# Changing a minibinder against a DUF3806 domain-containing protein

The target is a DUF3806 domain-containing protein from Actinomycetes.

Target sequence: MTDATDDQVFADWLEAMHPRLSRFEDFLLPANVIHEDGTQEPFLRDYSRESLEQLEQFILDRWPTQAAFLEESDTDFIDGATRYIGETLLRAYGGGWHLNDVPTFDSSGRPFVLLDTLDKTPITPFFLLTALLKRRTGRELTRVYDGQALNIAERREQEGPDWQPRRDPVPGITS

Starting binder and first template: MDEKYKIYLRQEIYDYVLLDGIPSPESVTEDFTDKVKEIYKEVLDNPEDYDQESIKKLVDKILSQ

Predicted structure:
Amino acid sequence: MTDATDDQVFADWLEAMHPRLSRFEDFLLPANVIHEDGTQEPFLRDYSRESLEQLEQFILDRWPTQAAFLEESDTDFIDGATRYIGETLLRAYGGGWHLNDVPTFDSSGRPFVLLDTLDKTPITPFFLLTALLKRRTGRELTRVYDGQALNIAERREQEGPDWQPRRDPVPGITS
Amino acid sequence: MDEKYKIYLRQEIYDYVLLDGIPSPESVTEDFTDKVKEIYKEVLDNPEDYDQESIKKLVDKILSQ
């Protein structure tokens, strides 16, 4: 019963990817980044490295501590940010969404991405969110993005110049 | 050993190093990188010896050297 319930919850979570990403992008992120000097630029929703940099800065500005952020760990924002970060990595580097189902791990029950690198790099976006708030460097999401680009380049070197990362299908996102 | 379990061991290493072990950018040295590779090799060569708690102990030991 519990394992079947976990499988169905994860399947439902995946099926909701498109509407949950749309909600995050349209309603939970601001339309613009407003700088200290009053200048503005669009808040990007294009699954780019720059969009991750903007997202990280927005999160750091909104939550002064990791504890404040964790108070909202079951909110629409945390769900949307998880999906956005994971999808950004998957669109760049291939792989797919997975769920850790081993109860003795802290990451049990958290969706993670398994990237199409040589070592099949697993990244748990929720823990990436909590880590960036703990460190508050402003560069944690882009550090991960850049590091995985190097890992993909390494795999391409071994596989050959025509190799491309492949991603698992997600309903409504990849057809 | 179950290859799926090896994935979860790698997940735990990454998450623990990211959350508790990754230093400031200045501390990400060749030595740090070599130590992280040593951790992955030990765990994945001996997956039956590791779970979440023993991975944390291994990471703490190696990164403190």

All structures and binding outcomes here are computed predictions, not measurements.

## Trial 1: L9->E/E12->I/I22->R

What happens when the binder takes L9->E/E12->I in helix 1 and I22->R in the following loop?

Prediction: Affinity is lower. In the template, L9 grazes target F105, E12 rests against that ring, and the I22 backbone hydrogen-bonds to target R135. The variant cannot be placed reliably, so its contacts cannot tell us which change is responsible.

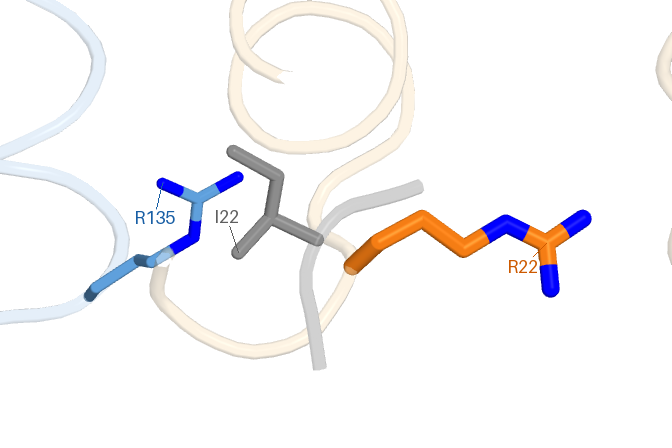
I22->R near target R135, overlaid on the template's pose, with the old side chain gray, the new one orange and target residues blue. The close-ups each come from a single predicted structure, whose polar contacts are dashed; the discussion ignores those that don't recur across predictions.

## Trial 2: E12->K

How does the charge reversal E12->K in helix 1 fare?

Prediction: The binder is expected to bind worse. E12 lies against target F105, whereas the lysine variant has no dependable pose. Positive charge may be unwelcome here, although no contact shows why.

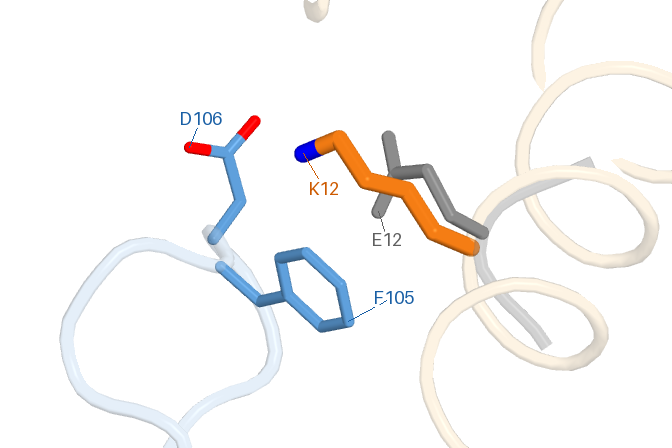
E12->K beside target F105 and D106.

## Trial 3: K56->R

Does K56->R, exchanging one positive residue for another in helix 3, matter?

Prediction: Affinity is much higher, and this variant becomes the template. Both side chains form a salt bridge with target D106. Arginine's flat guanidinium group may meet the carboxylate with better hydrogen-bond geometry than lysine's amine does.

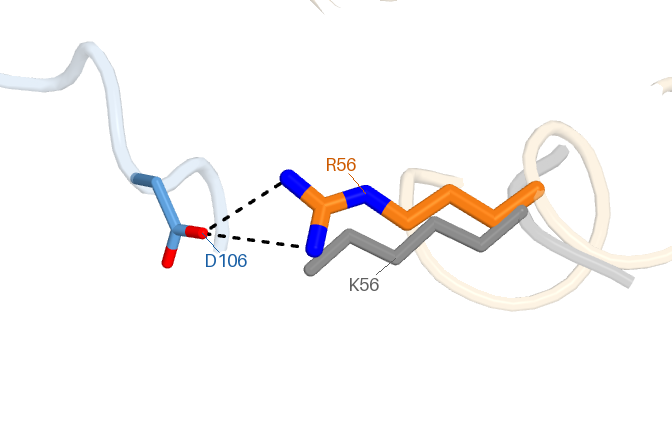
K56->R with target D106.

## Trial 4: I7->V

What does shortening a helix 1 side chain with I7->V do?

Prediction: The change is predicted to be neutral, and the template keeps I7. Valine, like isoleucine, nestles against target F112 and L114, so the smaller branched side chain apparently covers this hydrophobic patch adequately.

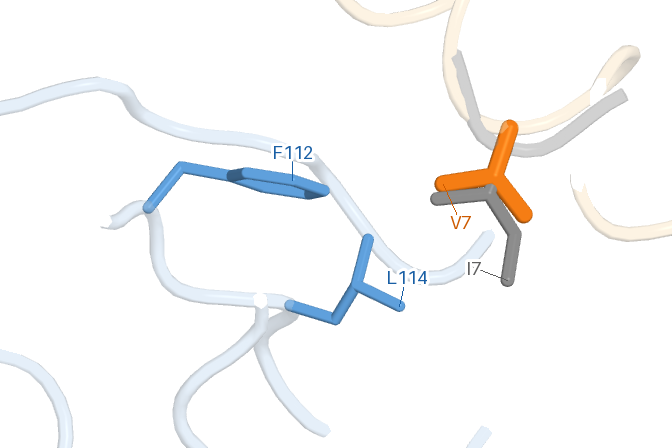
I7->V with target F112 and L114.

## Trial 5: D2->N/G21->K/P23->K

What follows from D2->N/G21->K, at opposite ends of helix 1, together with P23->K in the loop?

Prediction: The combination is expected to enhance affinity greatly, and it becomes the template. Position 2 has no lasting target contact before or after. K21 gives up glycine's faint touch on target R135, while K23 brushes R135 as proline does.

Elsewhere, binder Q11 moves from target P122 to S107, binder Y14 picks up P122, and binder D15 gains a hydrogen bond to S107. Binder R10 loses its hydrogen bond to the target's K120 backbone. The benefit may come indirectly, from helix 1 settling differently, and no single change can take the credit.

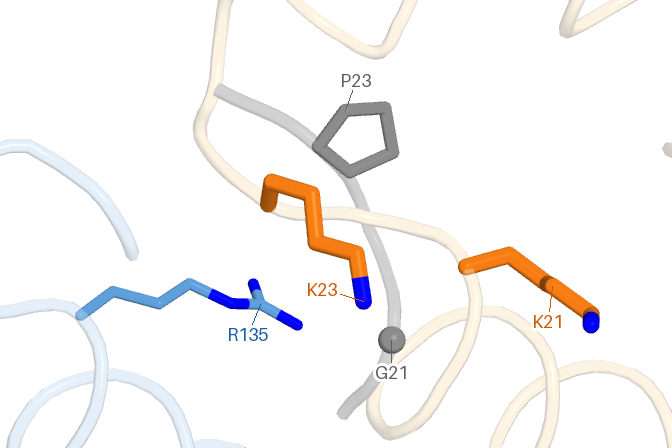
P23->K and G21->K with target R135.

## Trial 6: Y5->W/E26->W/Q52->V

How does the binder respond to the more hydrophobic Y5->W/E26->W/Q52->V, in helix 1, the loop and helix 3 respectively?

Prediction: Computed affinity is about the same, so the template stands. W5 keeps tyrosine's contact with target F105. W26 trades a salt bridge to target R139 for packing against T137 and R139. V52 retains F105 but loses glutamine's hydrogen bonds to target D106.

Meanwhile, binder L9 settles against F105, and binder E12 hydrogen-bonds to the D106 backbone, bringing like charges close. Gains and losses plausibly cancel.

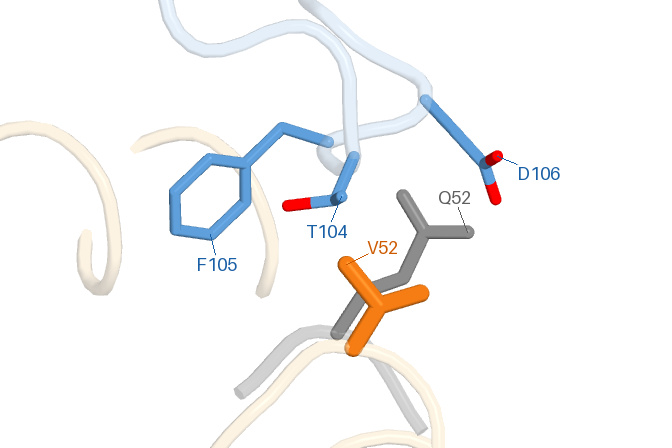
Q52->V with target T104, F105 and D106.

## Trial 7: K23->W

What if K23->W puts a large aromatic ring in the loop?

Prediction: The variant is predicted to bind far worse. Tryptophan presses against target R135, which lysine only brushes. However, binder Q11 and D15 lose target S107, and binder R10 leaves target P122 while regaining its hydrogen bond to the K120 backbone. The closer loop contact may come at the expense of helix 1's fit.

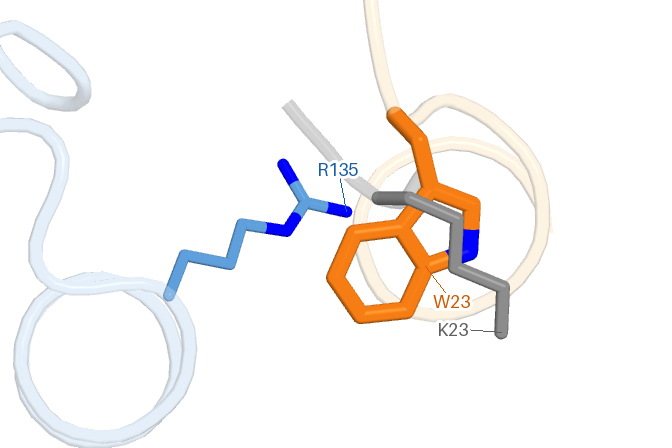
K23->W beside target R135.

## Trial 8: I7->V/Y8->F/I22->V

What is the effect of modest trimming, with I7->V/Y8->F in helix 1 and I22->V in the loop?

Prediction: Expected affinity is much lower. V7 loses the template's contact with target H98. Lacking a hydroxyl, F8 cannot hydrogen-bond to the target's L99 backbone, and it also loses F105. V22 keeps the backbone hydrogen bond to target R135 but no longer packs there. Contacts with target S107 disappear too.

Because I7->V alone is neutral on an earlier template, suspicion falls on the other changes, though neither is isolated.

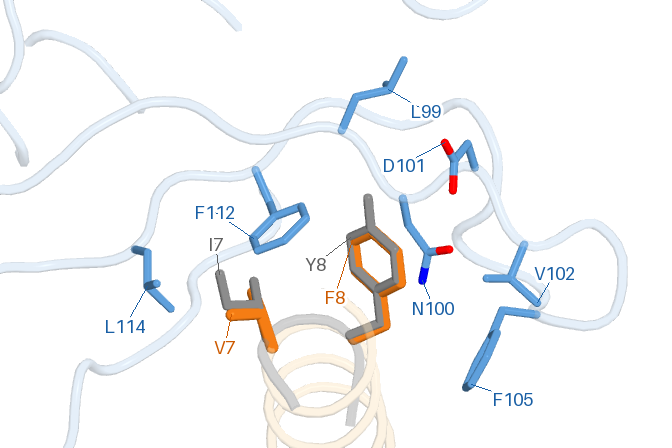
Y8->F and I7->V among target L99, N100, V102, F105, F112 and L114.

## Trial 9: E12->F

How does an aromatic residue compare with an acid in helix 1, as in E12->F?

Prediction: Modelled affinity is essentially unchanged, and the template keeps E12. Both residues lie against target F105, and binder L9 now joins in. The negative charge therefore seems dispensable, even though lysine fares poorly here.

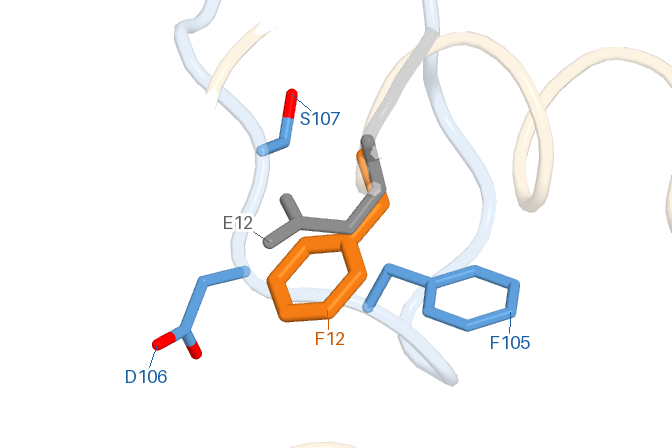
E12->F with target F105, D106 and S107.

## Trial 10: K4->E/Y5->W/L19->P

What do we expect from K4->E/Y5->W/L19->P, all within helix 1?

Prediction: The set is predicted to be strongly deleterious. In the template, K4 forms a salt bridge with target D101, while Y5 and L19 meet target F105 and F127 respectively. No trustworthy pose emerges for the variant. Glutamate could repel D101 and proline could distort the helix, but their effects cannot be separated.

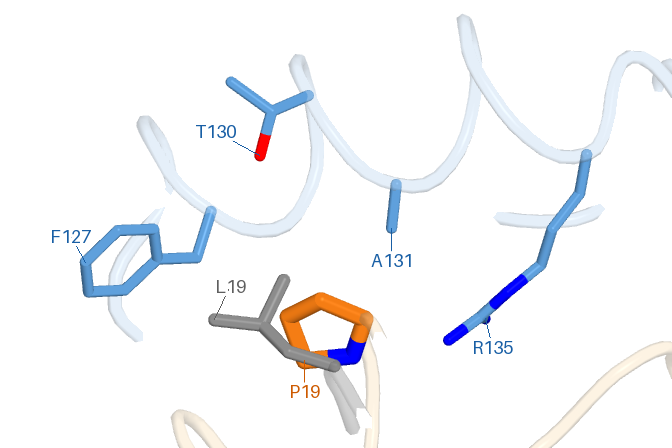
L19->P, overlaid on the template's pose, with target F127, T130, A131 and R135.

## Trial 11: I22->R

What does the loop change I22->R do on its own?

Prediction: It is expected to reduce affinity sharply. I22 holds target R135 through both packing and a backbone hydrogen bond, while the variant's placement is uncertain. Repulsion between the arginines is a reasonable guess, as is the loss of isoleucine's fit.

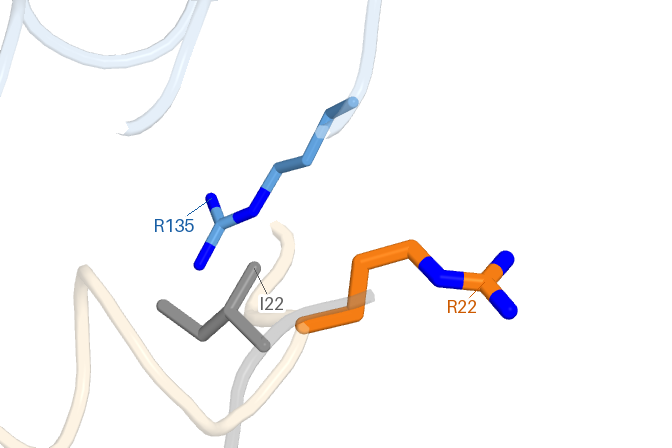
I22->R with target R135.

## Trial 12: Y8->N

How does Y8->N, exchanging a helix 1 ring for a small amide, turn out?

Prediction: Computed affinity is far lower. Y8 nestles among target L99, N100, V102, F105 and F112 and hydrogen-bonds to the L99 backbone. The variant yields no reliable complex. Asparagine can form hydrogen bonds, but is probably too short to make this one or fill the space.

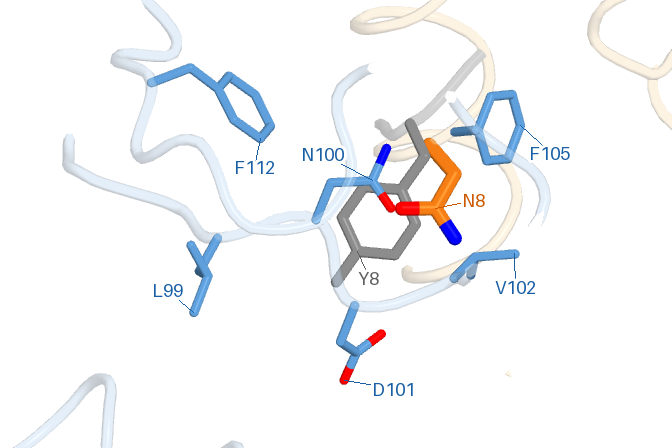
Y8->N, overlaid on the template's pose, with target L99, N100, V102, F105 and F112.

## Trial 13: S24->T

Does the extra methyl group of S24->T make a difference in the loop?

Prediction: The variant is predicted to bind worse. Serine skims target R135, T137 and E140, whereas threonine makes no persistent contact, and binder V28 loses target R143. Branching near the backbone may alter the loop's shape.

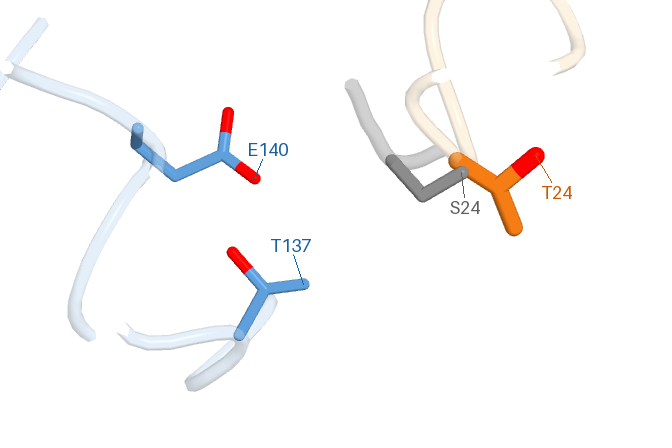
S24->T with target T137 and E140.

## Trial 14: L19->W

What happens when L19->W enlarges a hydrophobic residue late in helix 1?

Prediction: Much lower affinity is expected. Leucine rests on target F127, while W19 instead reaches T130, A131 and K134 and makes a backbone hydrogen bond to R135. Binder P25 loses target T137 and E140, and binder V28 loses target R143. The bulk seems to displace the loop, outweighing the new contacts.

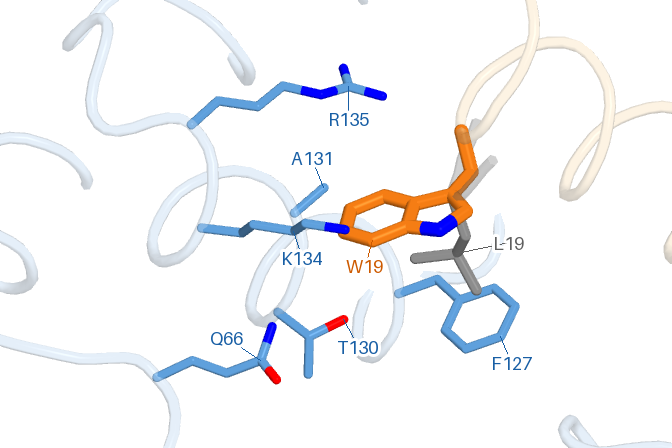
L19->W with target F127, T130, A131, K134 and R135.

## Trial 15: D15->F/L19->Y/K37->Y

How do the aromatic changes D15->F/L19->Y in helix 1 and K37->Y in helix 2 fare together?

Prediction: They are expected to reduce affinity greatly. F15 stays against target F127 but forfeits aspartate's hydrogen bonds to S107 and T124. Position 19 moves from target F127 to L128 and A131, and Y37 loses lysine's salt bridge to target E154.

Binder Y14 also loses target P122 and I123. Gains such as a salt bridge from binder D20 to target K134 apparently fail to compensate, though no one change can be blamed.

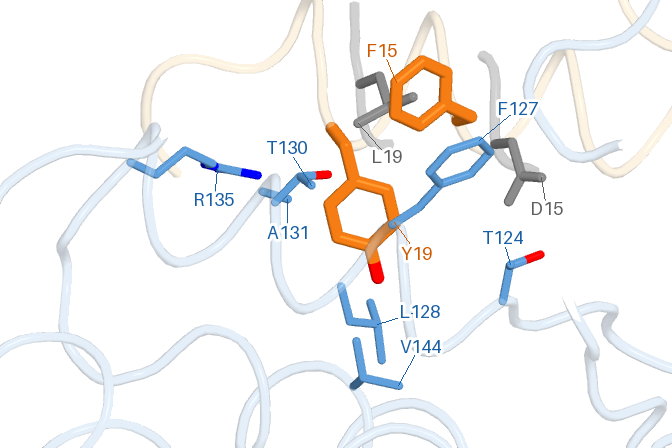
L19->Y and D15->F with target T124, F127, L128 and A131.

## Trial 16: L19->M/P25->R/R56->W

What comes of L19->M/P25->R/R56->W, in helix 1, the loop and helix 3 respectively?

Prediction: This binder is predicted to bind much worse. M19 preserves the contact with target F127. R25 abandons proline's seat on target T137, R139, E140 and R143, perhaps repelled by the arginines. W56 touches target D106 but cannot form a salt bridge. Binder E26 and K37 lose their salt bridges too, so the damage may have several sources.

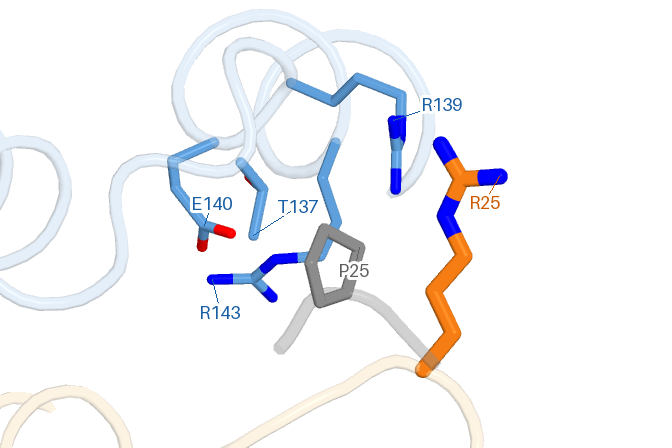
P25->R with target T137, R139, E140 and R143.

## Trial 17: L18->R

What if L18->R introduces a positive charge into helix 1?

Prediction: The change is predicted to be highly deleterious. Leucine sits against target F127, L128 and A131. R18 keeps the backbone hydrogen bond to target R135 but leaves that patch to hydrogen-bond with the P122 backbone. The binder shifts, and its R10, Q11 and Y14 lose contacts. This hydrophobic patch probably cannot accommodate the charge.

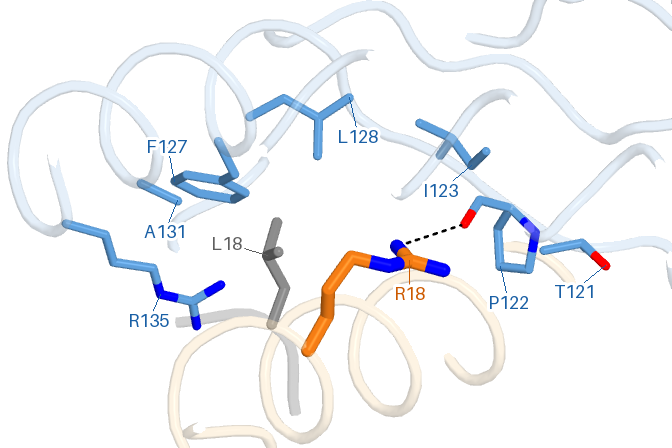
L18->R with target P122, F127, L128, A131 and R135.

## What the target wants

The best design is the template from trial 5, carrying D2->N/G21->K/P23->K/R56 in place of K56. Its predicted affinity is far higher than the starting binder's, and its interface is modelled with confidence.

Final sequence: MNEKYKIYLRQEIYDYVLLDKIKSPESVTEDFTDKVKEIYKEVLDNPEDYDQESIRKLVDKILSQ

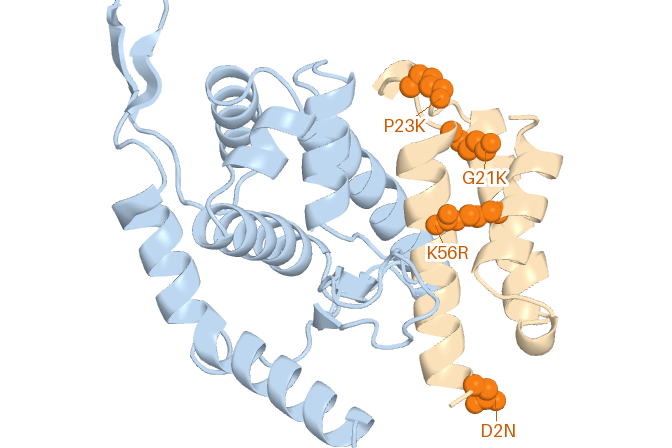
The final complex, with the target pale blue, the binder pale orange and side chains that differ from the start as orange spheres.

The predictions favor a binder anchored by helix 1: tyrosine at 8 for packing and hydrogen bonding, isoleucine or valine at 7, and leucines at 18 and 19 against target F127. Polar Q11 and D15 supply hydrogen bonds around target T124. Position 12 accepts glutamate or phenylalanine against target F105.

In the binder's loop, they favor I22, S24 and P25 along the target stretch from R135 to R143, with K21 and K23 supported only as a set with N2. Complementary charges complete the interface: binder K4, E26, K37 and R56 pair with target D101, R139, E154 and D106 respectively, with arginine preferred over lysine at 56.

They argue against positive charge at binder positions 12, 18 and 22, a small polar residue at 8, threonine at 24, and tryptophan at 19 or 23, where new local contacts come with losses elsewhere.